Target, a bacterial MaoC-like domain-containing protein: MEFQEFVEKSQALEMTYLVTQEVYDAFQKCSNDMNPLHTNEEFANQKGFPECVMYGNILNAFVSHFVGMALPSLDVMIQTQDIQFRKPIYLGDEITIKAAPEDVSEAVKIVNFKLKFYRPAEKKPELVATGHVQIGMLHDN

Starting minibinder, 92 residues: GEEEVIEDVVVEVDDVVVKNPSFILEKVDDDSYNLYLVYTNSDGNEKIKKGSIIDQRQYEVMIEQGEKGNLKIMVFPQGGKVLVVFQLRYLR

Co-folded model of the target and the binder:
Amino acid sequence: MEFQEFVEKSQALEMTYLVTQEVYDAFQKCSNDMNPLHTNEEFANQKGFPECVMYGNILNAFVSHFVGMALPSLDVMIQTQDIQFRKPIYLGDEITIKAAPEDVSEAVKIVNFKLKFYRPAEKKPELVATGHVQIGMLHDN
Amino acid sequence: GEEEVIEDVVVEVDDVVVKNPSFILEKVDDDSYNLYLVYTNSDGNEKIKKGSIIDQRQYEVMIEQGEKGNLKIMVFPQGGKVLVVFQLRYLR
Repeated sequence: MEFQEFVEKSQALEMTYLVTQEVYDAFQKCSNDMNPLHTNEEFANQKGFPECVMYGNILNAFVSHFVGMALPSLDVMIQTQDIQFRKPIYLGDEITIKAAPEDVSEAVKIVNFKLKFYRPAEKKPELVATGHVQIGMLHDN
Repeated sequence: GEEEVIEDVVVEVDDVVVKNPSFILEKVDDDSYNLYLVYTNSDGNEKIKKGSIIDQRQYEVMIEQGEKGNLKIMVFPQGGKVLVVFQLRYLR
């Protein structure tokens, strides 16, 4: 896929992910992060949270799927990535990633996507995180 | 209307961080200029990297857009180097 077509097809992308028990268990296992904020409901309650707070970096696992599988082309590589955690996430949250190009250069075949992470709420989706992912297109020699 | 042209002028630096990118243009001939990238590195030191030679049209666009604060400068880190892109927009 040519770069211009990739950019044109990438103007308003979104994917939805569910923070399931399976996702939680897999991230806990691979990270070996047993902090009581994530594992002990009483500890989380004492810190003012209604339940255990999910690992914020689960959102970056969702970004990995988004870049690797949901873009208009598979011929891509992540070069840089950042995230701001704005609100805690919880088991059962339905997270929608919305992505649009912020910086684009055909000369170097790079797109830097702005990412926004939402969950459903009573009146409108709630913004729980923001970030960027810089994507370089792969090409044959 | 007239057709908008987007033209990228790229400067590559062997650095891991590029902060506060700007430029200096130096006349070479009647219709050509040296482009220099000016930036601050990770140690807080000001650096100057010579880029490509640009033509009169590119010069005029960079001066006009730079003075108006409309010149888009993009910074793309890539492992052990950084690509700095001056994105020029003009009507043909």

The site centres on the target strand from E102 to S105 and the helical residues E106 to V108, flanked by target strand residues including T80, I110 and Q134. The binder meets it with strand 1 (D8, V10), strand 5 (K72, M74, F76, P77) and strand 6 (L83, V85, Q87). All structures and outcomes here are predicted by computation, and none is measured. Each mutant is made from, and compared with, the best binder so far, called the incumbent.

## Mutant 1

M74F/L83M scores far below the starting design. Originally, M74 lies against target D103 and V104, and L83 against target V108. The mutant has no reliable placement on the target. A rigid ring at 74 or a more flexible chain at 83 may spoil the fit, but their effects cannot be separated.

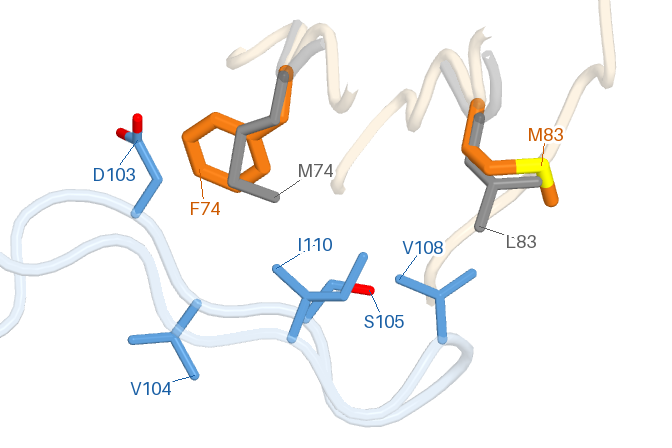
M74F/L83M near target D103, V104 and V108, with old side chains in gray, new ones in orange and target residues in blue. Each close-up shows one of several predicted models, with close polar atoms joined by dashes; a bond that most other predictions lack is treated as absent in the text.

## Mutant 2

F76T/Q78L is expected to hurt greatly. In the incumbent, F76 spreads across target D103, S105, V108, I110 and Q134, while Q78 only grazes target Q79 and I110. No dependable complex emerges for the mutant. Threonine probably cannot cover the surface that the ring does, although L78 may also contribute.

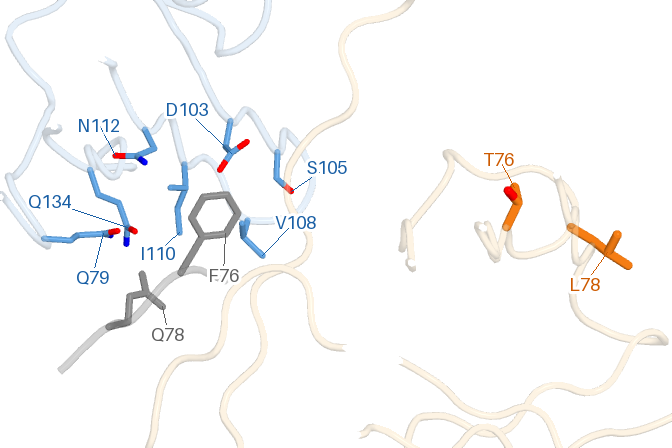
F76T/Q78L superimposed on the earlier pose, with target Q79, D103, V108 and I110.

## Mutant 3

D8T is far inferior by the score. D8 hydrogen-bonds to target S105 and rests against target A107, and this mutation alone leaves the binder's position uncertain. Threonine can also form hydrogen bonds, but its branched, neutral side chain may lack the reach or charge that suits the start of the target helix.

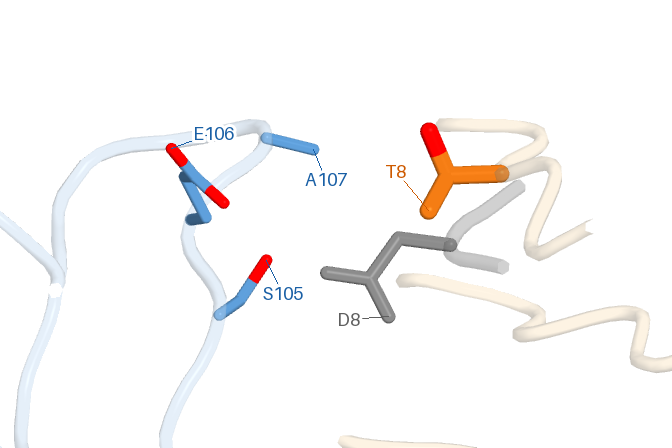
D8T beside target S105, E106 and A107.

## Mutant 4

Y59F/P77R scores far below the incumbent. Y59, in binder helix 1, makes no lasting target contact, whereas P77 touches target T80 and hydrogen-bonds through its backbone to target Q134. The mutant cannot be placed with confidence. Proline may hold the backbone in shape for that bond, though an effect of Y59F is not excluded.

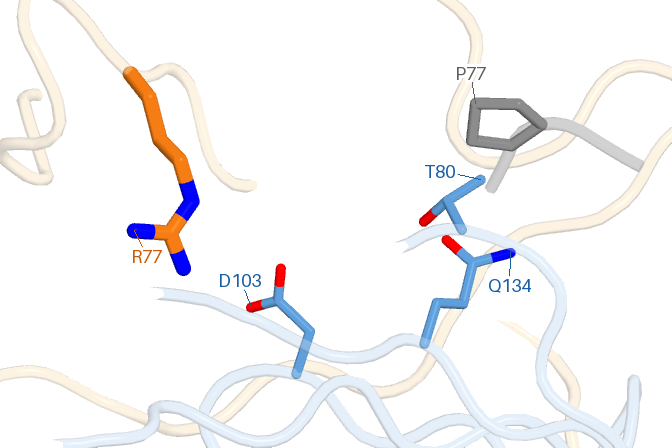
P77R overlaid on the earlier pose, with target T80, D103 and Q134.

## Mutant 5

I48T/Q78R scores above the starting design and becomes the incumbent. Where Q78 only brushes the target, R78 settles against target Q79, plausibly because its longer chain offers more surface. Position 48, on binder strand 4, has no persistent contact before or after. The new packing may explain the gain, but neither mutation is tested alone.

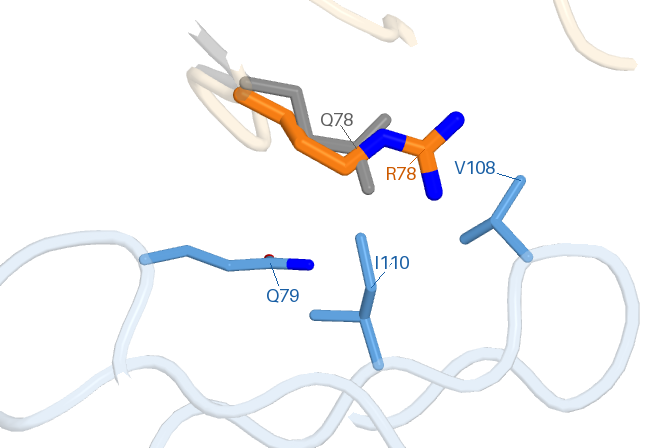
Q78R near target Q79, V108 and I110.

## Mutant 6

By the score, D8L/P77L is far inferior, and its binding geometry is unresolved. Leucine cannot reproduce the side-chain hydrogen bond from D8 to target S105, and position 77 loses the rigid ring beside target T80 and Q134. Either loss could matter.

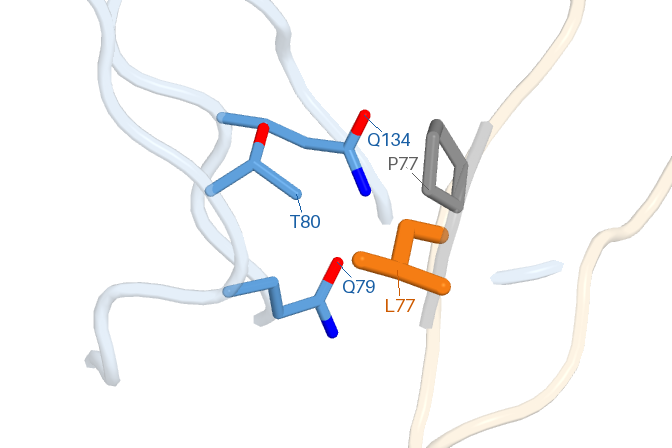
P77L superimposed on the earlier pose, with target Q79, T80 and Q134.

## Mutant 7

K72L/P77T is expected to hurt severely. It removes the charge with which K72 forms a salt bridge to target D103, along with the proline next to target T80 and Q134. The model finds no trustworthy arrangement, and the blame cannot be divided between the mutations.

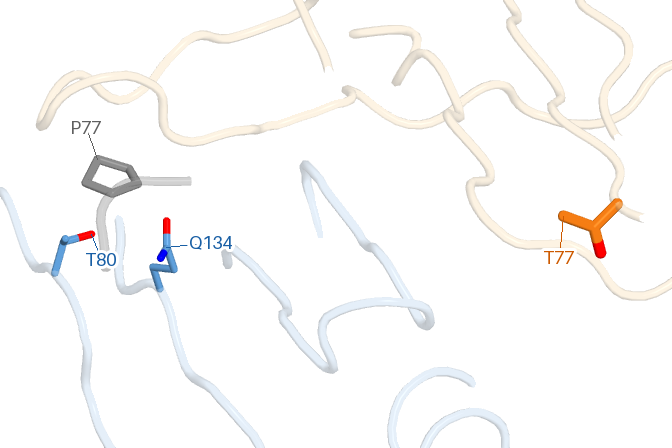
P77T overlaid on the earlier pose, with target T80 and Q134.

## Mutant 8

D8E is superior by the score and is carried forward. E8 keeps the hydrogen bond to target S105 and the contact with target A107, and adds packing against S105 and hydrogen bonds to the backbone of target E106 and A107. Binder M74 also gains contact with target S105. The extra methylene probably brings the carboxylate within reach of the amide groups at the start of the helix, a favorable setting for negative charge.

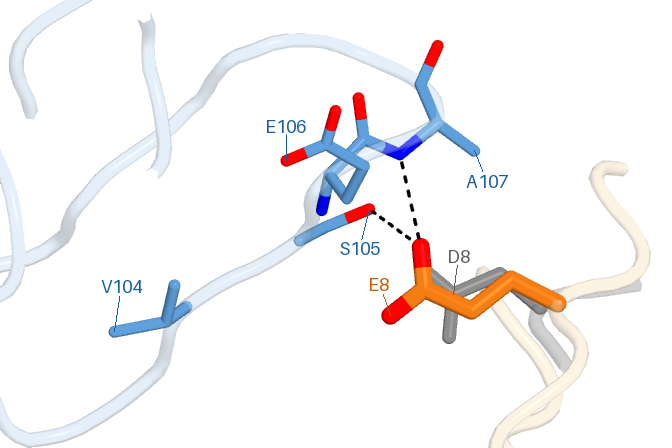
D8E beside target S105, E106 and A107.

## Mutant 9

L91I scores about level with the incumbent and is not adopted. Neither leucine nor its isomer makes a sustained target contact from this position on strand 6, consistent with a neutral exchange.

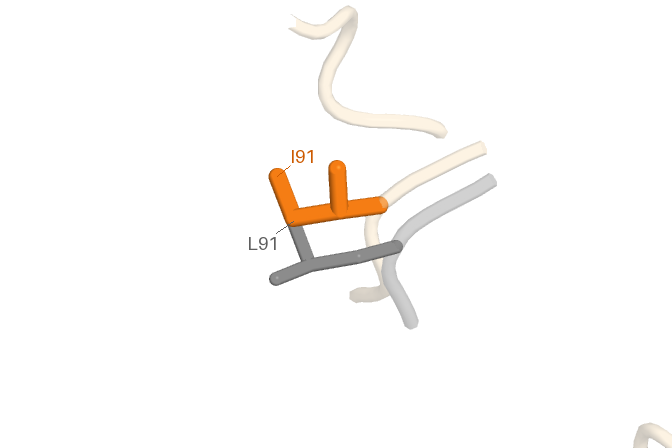
L91I, with no target residue near enough to draw.

## Mutant 10

D15E/L91I is expected to help, and both mutations join the incumbent. Neither loop position 15 nor position 91 engages the target steadily, before or after. Elsewhere, binder K72 recovers a hydrogen bond to the backbone of target E102, present at the start but since lost. Because L91I alone is neutral, the gain points to D15E, alone or in combination. The contacts do not show how it acts.

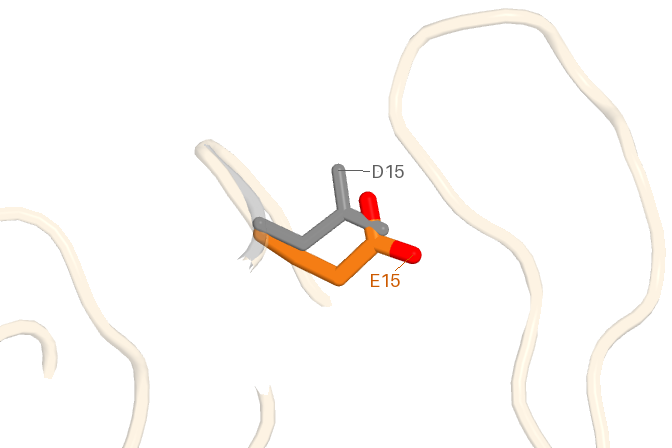
D15E, with no target residue close enough to show.

## Mutant 11

L83K scores below the incumbent. K83 still lies against target V108, which binder V85 now touches too. However, binder K72 and Q87 lose their hydrogen bonds to the target backbone, and binder P77 parts from target T80. Accommodating a charge beside a hydrophobic valine may shift the whole binding face.

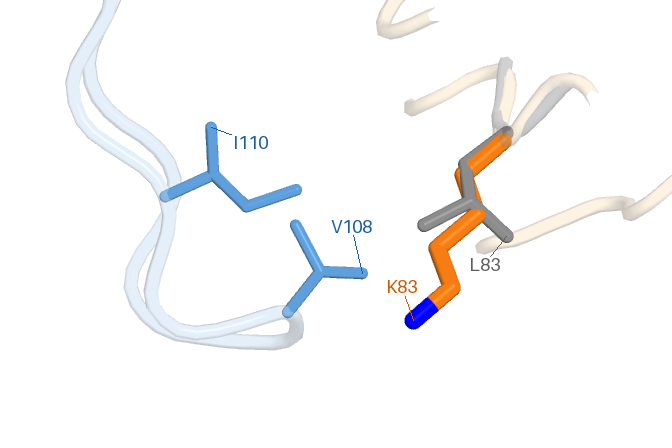
L83K near target V108 and I110.

## Mutant 12

Q87V is inferior by the score. The Q87 amide hydrogen-bonds to the backbone of target V104, whereas the short, nonpolar valine makes no stable contact. The bond from binder K72 to target E102 and the contact of binder V85 with target S105 also disappear, suggesting that Q87 helps align its neighbours along the target strand.

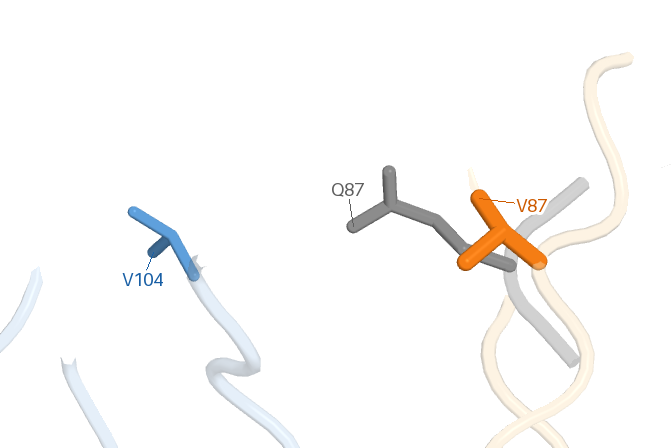
Q87V beside target V104.

## Mutant 13

F76Y/L83H scores far below the incumbent. Y76 retains the ring's contacts and adds a hydrogen bond to target D103, but H83 scarcely reaches target V108. Binder R78 gains contact with target I110, while binder M74 leaves target V104 and K72 loses both its salt bridge and its backbone bond. The hydroxyl may compete with K72 for target D103, or histidine may suit the hydrophobic patch poorly. An added hydrogen bond need not improve an interface overall.

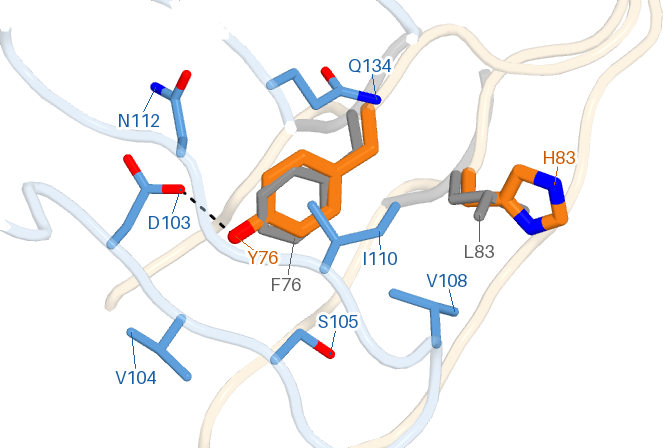
F76Y/L83H near target D103, V104, V108 and I110.

## Mutant 14

F76Q/R78S is expected to hurt greatly and yields no convincing complex. A flexible polar chain replaces the ring over target V108 and I110, and serine is probably too short to meet target Q79 as R78 does. Lost packing at either position is a plausible cause.

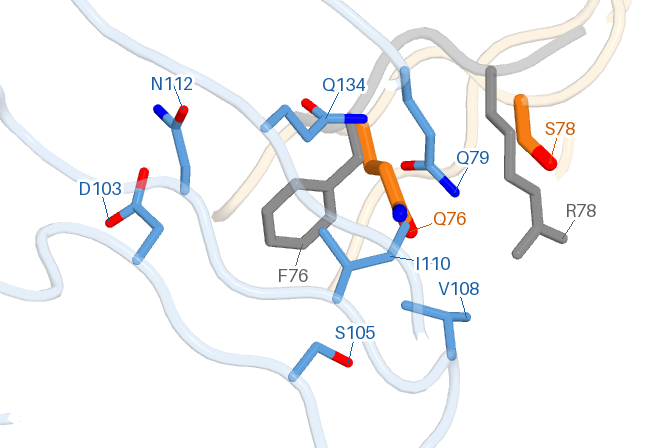
F76Q/R78S superimposed on the earlier pose, with target Q79, V108, I110 and Q134.

## Mutant 15

By the score, R78M/Q87V is inferior. M78 preserves the contact with target Q79, so that packing does not require a charge. V87 again forfeits the bond to target V104, with the same neighbouring losses as Q87V alone. That mutation seems sufficient to explain the decline, and R78M does not rescue it.

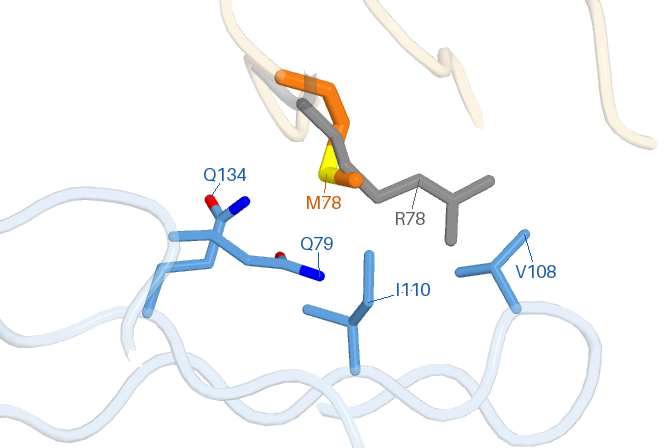
R78M near target Q79, V108, I110 and Q134.

## Mutant 16

F76W/L83P scores far below the incumbent. Both original residues touch target V108, and the mutant has no well-defined position on the target. Tryptophan may be too bulky, while proline, lacking a backbone amide hydrogen, may disrupt strand 6.

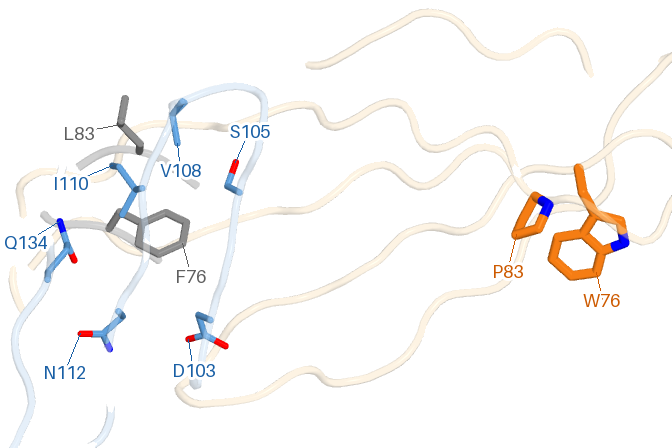
F76W/L83P overlaid on the earlier pose, with target D103, S105, V108 and I110.

## Mutant 17

V85T is far inferior by the score. V85 sits against target S105, which T85 only skims. Binder F76 also loses contact with target V108, and binder K72 and Q87 lose their bonds to the target backbone. Since threonine and valine are similar in size, the likely cause is polarity in a place that suits a methyl group.

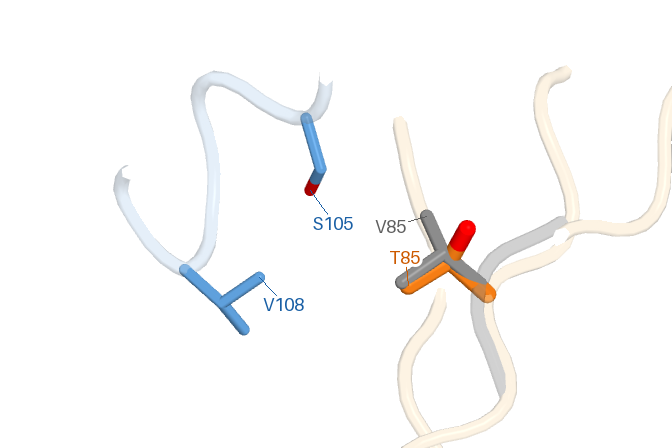
V85T beside target S105 and V108.

## Final design

The best design is mutant 10, which carries D8E/D15E/I48T/Q78R/L91I. It scores far above the start, and its interface is predicted with confidence.

Final sequence: GEEEVIEEVVVEVDEVVVKNPSFILEKVDDDSYNLYLVYTNSDGNEKTKKGSIIDQRQYEVMIEQGEKGNLKIMVFPRGGKVLVVFQLRYIR

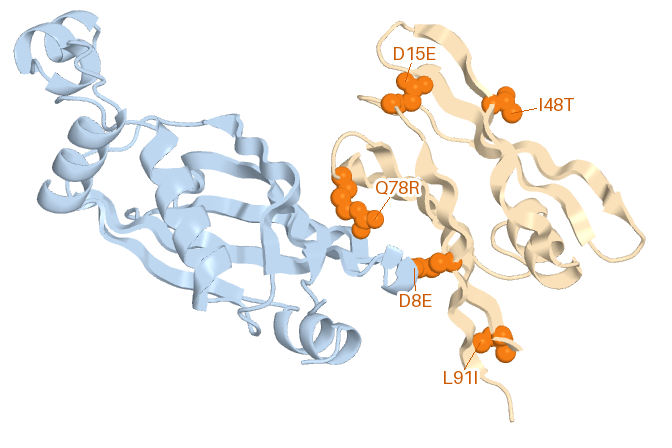
The final complex, with the target in pale blue, the binder in pale orange and side chains that differ from the start as orange spheres.

The predictions favor a nonpolar centre bordered by well-placed polar groups. Binder V10, F76 and L83 surround target V108, while binder M74 and V85 lie along the adjoining target strand. At the border, they favor glutamate at binder position 8 for the start of the target helix and glutamine at 87 for the backbone of target V104. Binder K72 pairs with target D103, P77 meets target T80 and Q134, and a long side chain at 78 reaches target Q79. Support for positions 72, 74, 76, 77 and 78 comes only from paired mutations, and V10 is untested.

The predictions disfavor threonine at binder position 8 or 85, lysine at 83 and valine at 87. Every mutant that replaces F76 or P77 also scores far below its incumbent, so both are best retained.